Mutational analysis of a nanobody against a Photobacterium aminopeptidase

The target was an aminopeptidase from Photobacterium.

Target sequence, possibly a single domain of the protein: MTAASETHFGVRELDNEQGCLHLQTPDFDYDSFADVAQALVTVLGASVVEKEANADLHIWLIDFEGCRMMLKGEHYSAAMWLELLSRDDSDTLAFLASWLNKLTQ

Starting nanobody, numbered sequentially rather than by an antibody scheme: EVQLVESGGGVVQPGGSLRLSCAASGFTFDDYHFSWVRQAPGKGPEWVSWIGDRGNKTFYADSVKGRFTISRDNSKNTLYLQMNSLRPEDTALYYCATDNSYTGREESSSQGTLVTVSS

Co-folded model of the target and the binder:
């Protein structure tokens, strides 16, 4: 299954002060968030630790090479972002931004 | 303004080693993250490795983990890639690139140095 290579992810904004990486993703709604989010996790080479959702947000805890962070989606606006649990991991977020910008490799 | 000049490429046999260098000028080296990227004949670019501005954090493509080591010497404004246990599939044009810390976008890249691994 190589659906990840056909899905276009990018960087909207890296916000180092808030510890967030705002993403460009395919559109999604409440039900399709999981498909888009799983494709992203696969592209990053990360794994899903825990999944939660409420009326406003999907929140997945993911692990990228030992760094845990939140993958969040607000489905009404189709906004998706990565959010650090610790500011000590800011270099990892910078790397992921760089990696996503180079996905056409 | 920003200039990156790489060196160290060449022809080696499988199992051999090479050390690539990328000398930087025209900017504050310590403020930038760096990548090594390679492009094999007939293929698109493939990132190889990444290093943070202080050198404390590194990442590698799965295809090179355990064989390649990225490093930097901020006192010499130079980025390095130590390549060990080279394989024919490592044959490519290798270049270095700077990353913008605000966007993650590549700001500058070198022209590249050819590494050929063949018997």

Nothing was measured experimentally; all structures and binding effects were computational predictions.

The first step changed binder threonine 103 to isoleucine, and the prediction was a large loss of binding relative to the parent, the best design so far. Thr103, in the third complementarity-determining region (CDR3), had made a backbone hydrogen bond to target Asn101. The mutant could not be placed reliably on the target. Since isoleucine has the same backbone groups, that contact alone did not explain the loss.

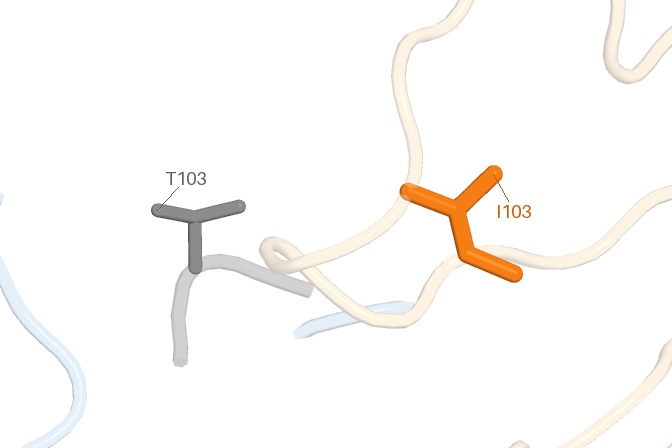
Threonine 103 to isoleucine, laid onto the parent's pose, with the old side chain gray and the new one orange; target residues, blue elsewhere, are too distant to appear. Only one of the repeated predictions is pictured each time, with dashes for its possible hydrogen bonds; some don't hold up in repeat predictions, and the text doesn't count them.

The form carrying both tryptophan 50 to tyrosine and phenylalanine 59 to leucine was predicted to grip the target far less tightly. These binder positions flank CDR2. Trp50 had rested against target Asp91, Ala94 and Phe95, and Phe59 against target Phe64, Glu65, Thr92 and Phe95. No dependable binding mode emerged. Shrinking both side chains probably left this surface poorly covered, although the step could not apportion the damage.

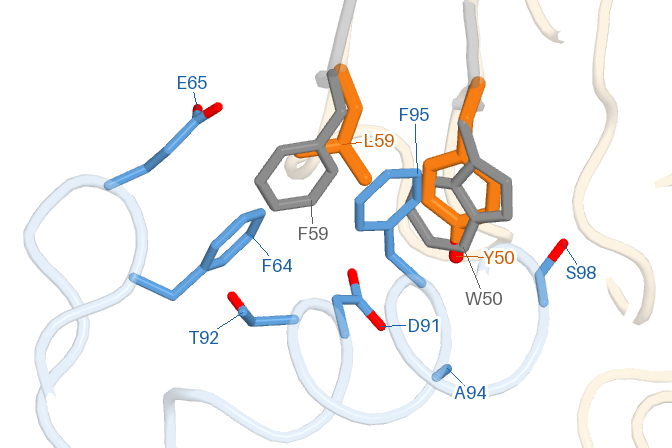
Tryptophan 50 to tyrosine and phenylalanine 59 to leucine, laid onto the parent's pose near target Phe64, Asp91 and Phe95.

With histidine 33 to tyrosine, the binder was expected to bind about as tightly as before. His33, in CDR1, had only grazed target Asp91 and Ala94, whereas the longer tyrosine hydrogen-bonded to the former and packed against the latter. The new bond may merely have repaid the cost of stripping water from its partners. Histidine was retained.

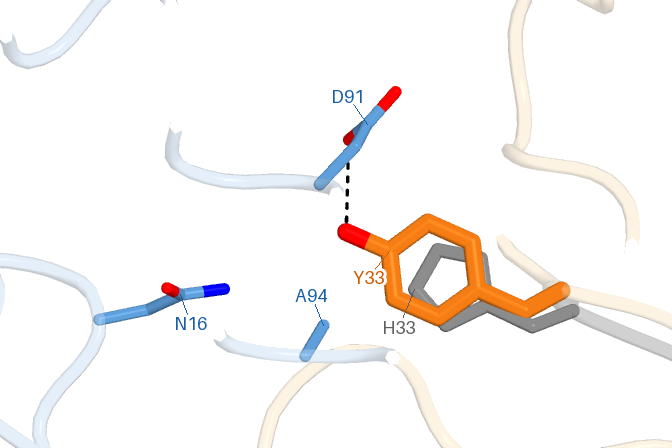
Histidine 33 to tyrosine, with target Asn16, Asp91 and Ala94.

In the tyrosine 102 to aspartate variant, the modelled association was stronger than in the parent. This CDR3 residue lay at the edge of the interface, where tyrosine had brushed target Leu14 and aspartate lightly touched both Leu14 and Asn16. Such faint contacts offered no clear explanation, though a smaller, more polar residue may have suited the rim. The variant became the parent.

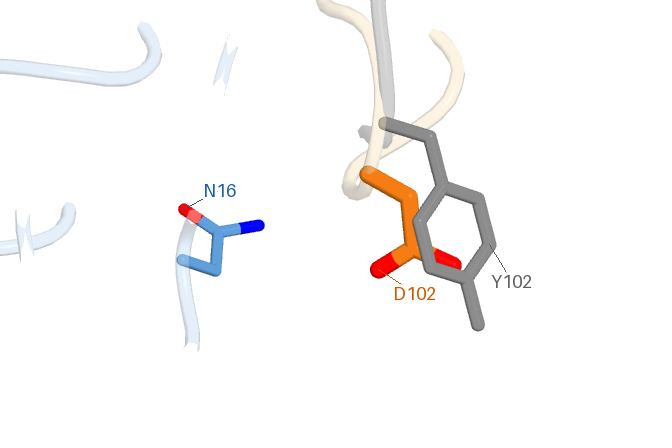
Tyrosine 102 to aspartate, beside target Asn16.

The next step examined phenylalanine 59 to leucine alone, and predicted binding fell sharply. The binder's ring had spanned target Phe64 and Glu65 and the helical residues Thr92 and Phe95, and without it no convincing complex was obtained. Leucine is hydrophobic but lacks a broad, flat face, which suggested that shape mattered beside the two target phenylalanines.

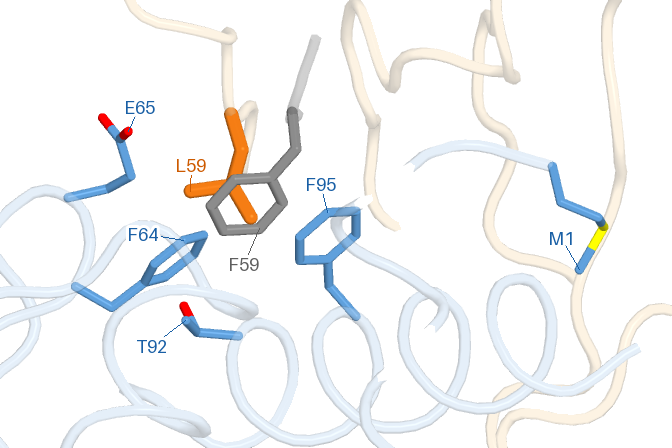
Phenylalanine 59 to leucine, with target Phe64, Glu65, Thr92 and Phe95.

The phenylalanine 59 to isoleucine form was computed to hold the target less tightly. The loss was smaller than with leucine, but this mutant's position was also uncertain, so contacts could not account for the difference. Branching nearer the backbone apparently did not make an aliphatic side chain an adequate substitute for the ring.

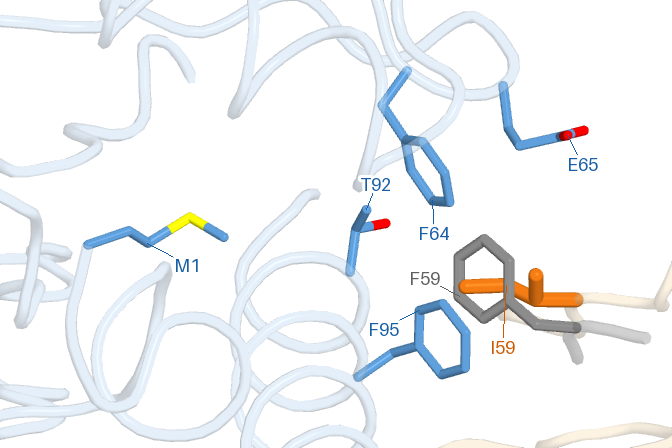
Phenylalanine 59 to isoleucine, with target Phe64, Glu65, Thr92 and Phe95.

With phenylalanine 59 to aspartate, the binder was expected to bind much less tightly, and it found no well-defined orientation. Aspartate offered little nonpolar surface to target Phe64 and Phe95 and would have brought a negative charge close to target Glu65. Both effects probably counted against it, and the parent kept Phe59.

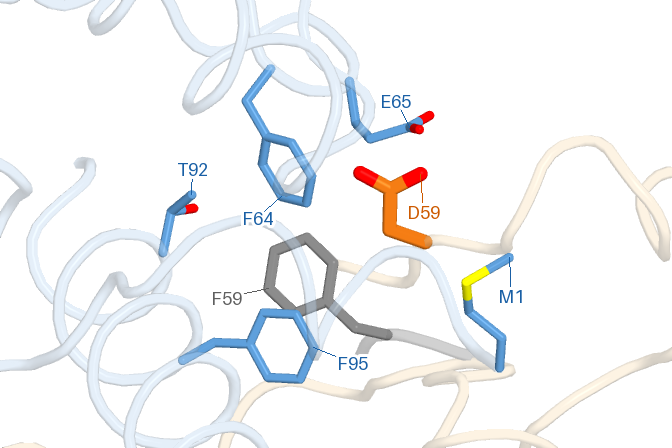
Phenylalanine 59 to aspartate, with target Phe64, Glu65, Thr92 and Phe95.

In the variant combining tryptophan 50 to leucine with phenylalanine 59 to asparagine, the predicted interaction was far weaker than in the parent. Two binder rings that had met target Phe95 gave way to a smaller aliphatic group and a polar amide, and the complex could not be modelled with confidence. Lost packing was the likely cause, though neither mutation was tested alone.

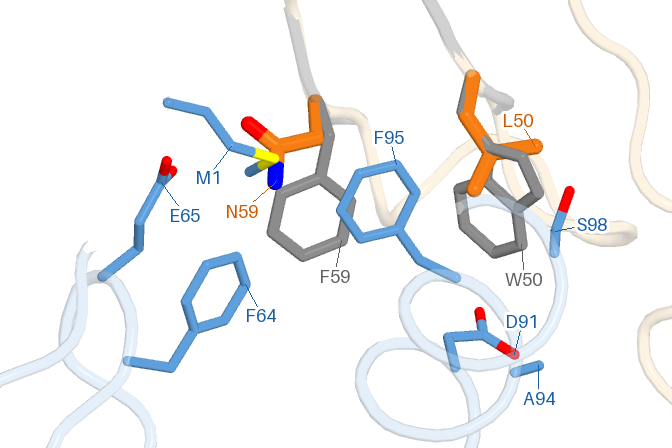
Tryptophan 50 to leucine and phenylalanine 59 to asparagine, laid onto the parent's pose near target Phe64, Ala94 and Phe95.

Another step paired aspartate 99 to isoleucine with arginine 105 to proline, and the prediction was greatly reduced binding. In CDR3, Asp99 had lain against target Ser98, hydrogen-bonding to it, and had formed a salt bridge with target Lys102. Binder Arg105 had only skimmed target Val11 and Asn101. Isoleucine could supply neither polar interaction, and proline may have distorted the loop. No trustworthy pose was found, and both mutations were discarded.

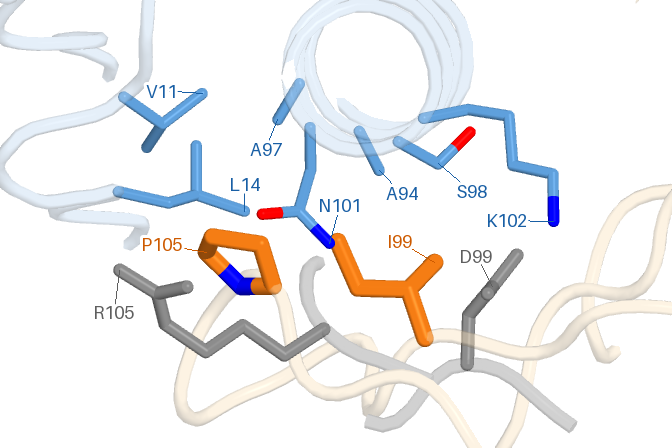
Aspartate 99 to isoleucine and arginine 105 to proline, with target Val11, Ser98, Asn101 and Lys102.

The serine 101 to proline form was predicted to grip the target far more tightly. Both residues made a backbone hydrogen bond to target Asn16, so no new contact explained the gain. Proline restricts backbone rotation, and it may have held CDR3 near its bound shape, lowering the cost of ordering the loop. This design, carrying Pro101 and Asp102, became the parent.

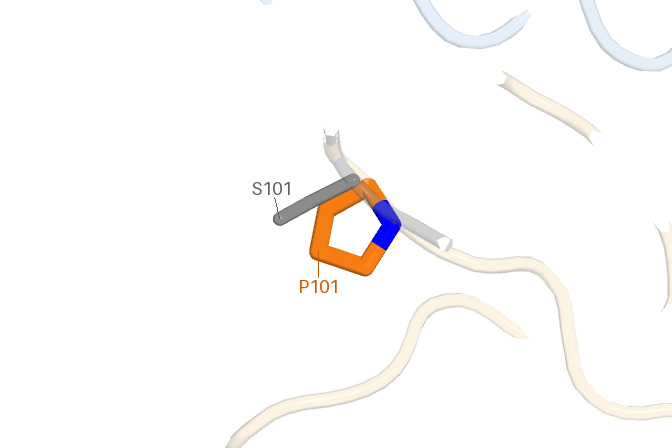
Serine 101 to proline, with no target residue near enough to be drawn.

With tryptophan 50 to glutamine, the binder was expected to bind far less tightly. The indole had covered Asp91, Ala94 and Phe95 on the target helix, and the mutant had no reliable placement. Narrow, flexible and polar, glutamine presumably could not replace that surface. This single mutation indicated that binder Trp50 mattered even when Phe59 was intact.

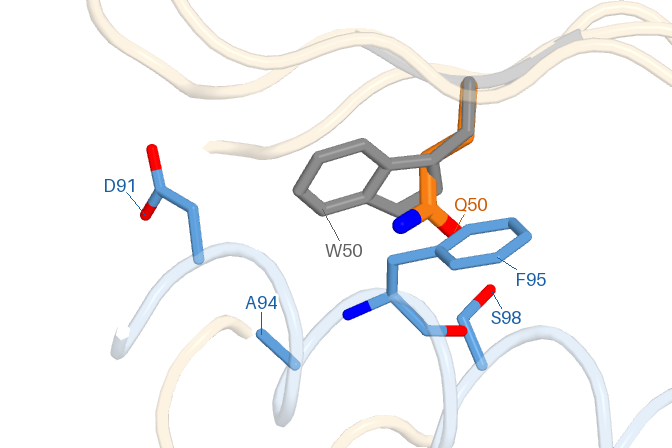
Tryptophan 50 to glutamine, laid onto the parent's pose near target Asp91, Ala94, Phe95 and Ser98.

In the aspartate 99 to histidine variant, the computed association was weaker than in the parent. Histidine leaned on target Ser98 but lost both the hydrogen bond to it and the salt bridge to target Lys102. That lysine also lost contact with binder Trp47 and paired instead with binder Glu106, while binder Gly104 gained a backbone hydrogen bond to Ser98. These replacements apparently fell short, and Asp99 stayed.

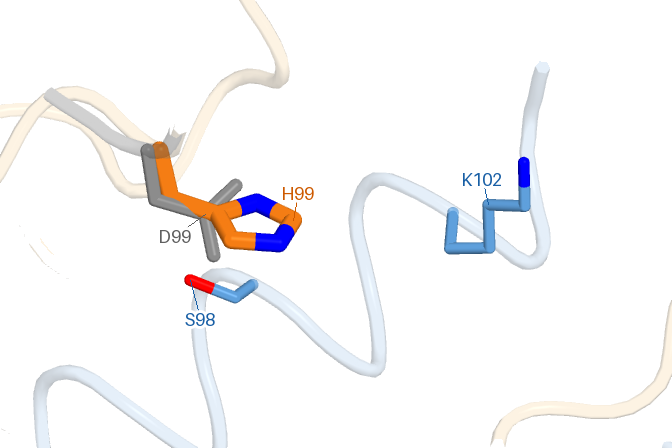
Aspartate 99 to histidine, with target Ser98 and Lys102.

Lysine 57 to tyrosine and glycine 104 to arginine were examined together, and predicted binding dropped steeply. In CDR2, Tyr57 kept the lysine's contact with target Asp91, packed against target Asp89, and hydrogen-bonded to Asp89 and the backbone of Asp88. Arg104, however, found no stable partner, whereas glycine had made a backbone hydrogen bond to target Asn101. The binder shifted: its Pro101 met target Ala94 and lost the bond to Asn16, and its Val37 and Trp47 left target Lys102. Local gains seemed to be outweighed by the wider disturbance.

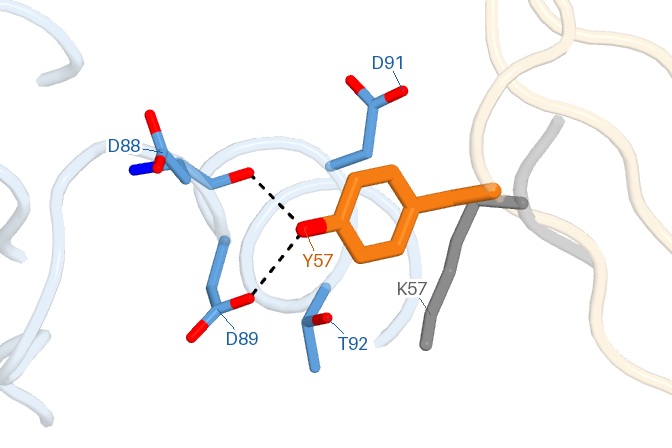
Lysine 57 to tyrosine, with target Asp88, Asp89, Asp91 and Thr92.

The glycine 104 to leucine form was modelled as holding the target much less tightly. Leucine preserved the backbone bond to target Asn101 and added packing against target Leu14 and Ala97. Yet binder Pro101 again lost its bond to target Asn16, and binder Val37 parted from target Lys102. Glycine, being small and able to adopt unusual backbone angles, probably allowed a fit of the loop that leucine disrupted.

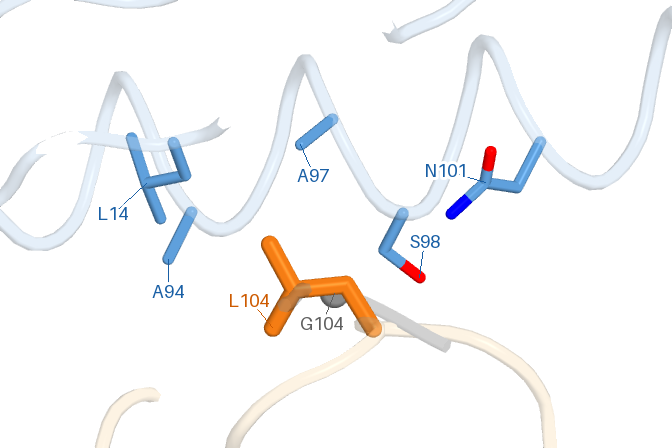
Glycine 104 to leucine, with target Leu14, Ala97 and Asn101.

With serine 35 to glutamine and aspartate 102 to glutamine, the binder was expected to bind more tightly. Ser35, at the end of CDR1, had scarcely reached target Ser98 and Lys102, but the longer Gln35 hydrogen-bonded to the lysine. Binder Gln102 likewise turned a faint contact with target Asn16 into a hydrogen bond. Target Lys102 lost its salt bridge with binder Asp99 and its contact with binder Val37, while a potentially repulsive approach between binder Asp62 and target Glu65 disappeared. Either mutation or both may have supplied the gain, and both passed into the new parent.

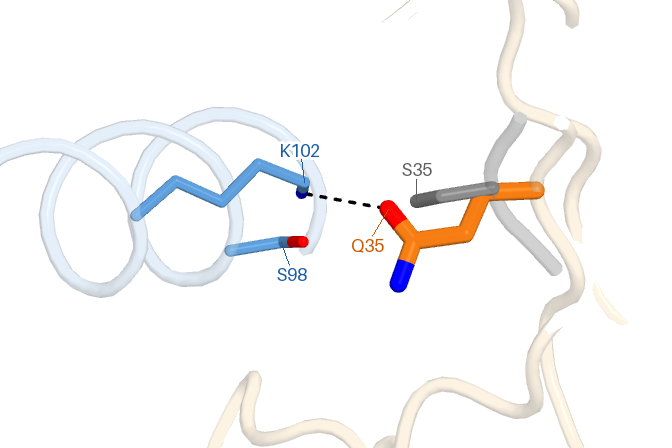
Serine 35 to glutamine, with target Ser98 and Lys102.

In the variant with glycine 104 to asparagine and arginine 105 to tyrosine, the predicted interaction was far weaker than in the parent. Asn104 touched target Asn101 without the glycine's backbone bond, and Tyr105 lost the arginine's packing against that residue. Binder Lys57 gained a salt bridge to target Asp89, while binder Pro101 settled against target Leu14 and Ala94 and released Asn16. That broken bond echoed the other replacements of Gly104, although Tyr105 may have shared responsibility.

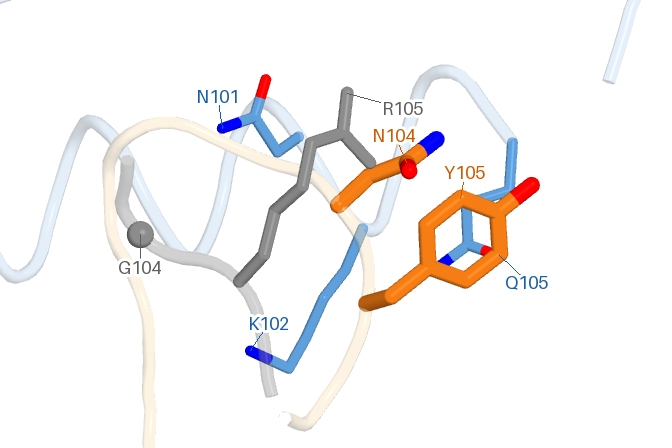
Glycine 104 to asparagine and arginine 105 to tyrosine, with the parent laid onto the new pose near target Asn101, Lys102 and Gln105.

For histidine 33 to methionine, the prediction was a large reduction in binding. Methionine packed against target Ala94, where histidine had made only glancing contact with Asp91 and Ala94, so the contacts did not explain the result. Because tyrosine had been tolerated, a flat ring with a polar group may have helped support the neighbouring binder loops. The mutation was not kept.

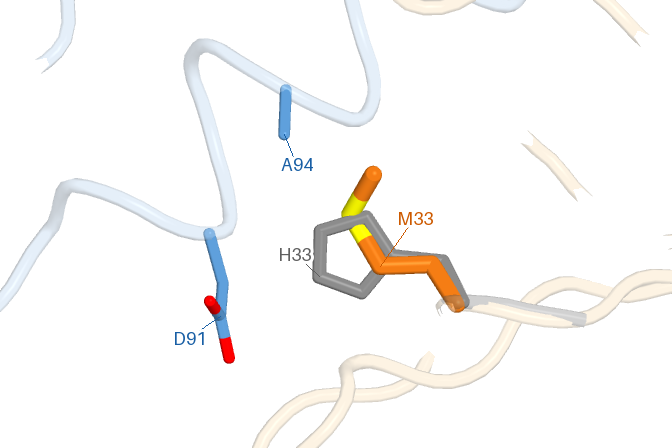
Histidine 33 to methionine, with target Asp91 and Ala94.

The best design overall differed from the start by serine 35 to glutamine, serine 101 to proline and tyrosine 102 to glutamine, the last by way of aspartate. Its interface was modelled with confidence, and its predicted binding was far stronger than that of the starting nanobody.

Final sequence: EVQLVESGGGVVQPGGSLRLSCAASGFTFDDYHFQWVRQAPGKGPEWVSWIGDRGNKTFYADSVKGRFTISRDNSKNTLYLQMNSLRPEDTALYYCATDNPQTGREESSSQGTLVTVSS

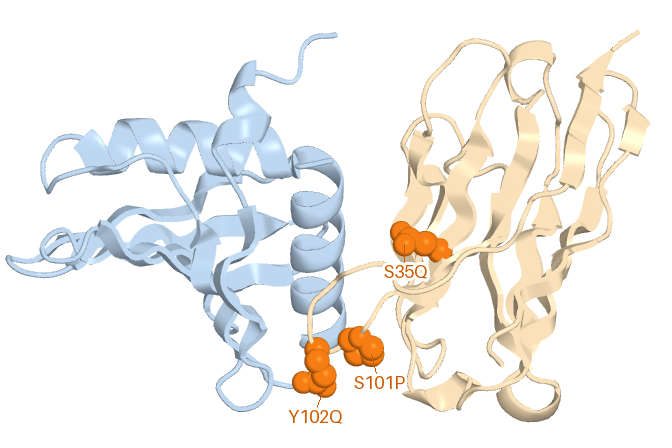
The whole final complex, with the target pale blue, the binder pale orange and side chains that differ from the start as orange spheres.

Taken together, the predictions favored aromatic packing around target Phe95, supplied by binder Trp50 and Phe59 alongside the unvaried Trp47. Around this core they favored polar side chains long enough to reach their partners: binder Asp99 to target Ser98 and, as a jointly tested pair, binder Gln35 and Gln102 to target Lys102 and Asn16. In CDR3 they preferred proline at 101 and glycine at 104, with Thr103 retained, preserving backbone hydrogen bonds to target Asn16 and Asn101. They disfavored smaller aliphatic or polar residues at binder positions 50 and 59, histidine at 99, isoleucine at 103, methionine at 33 and added bulk at 104, even where a new side chain made extra contacts of its own.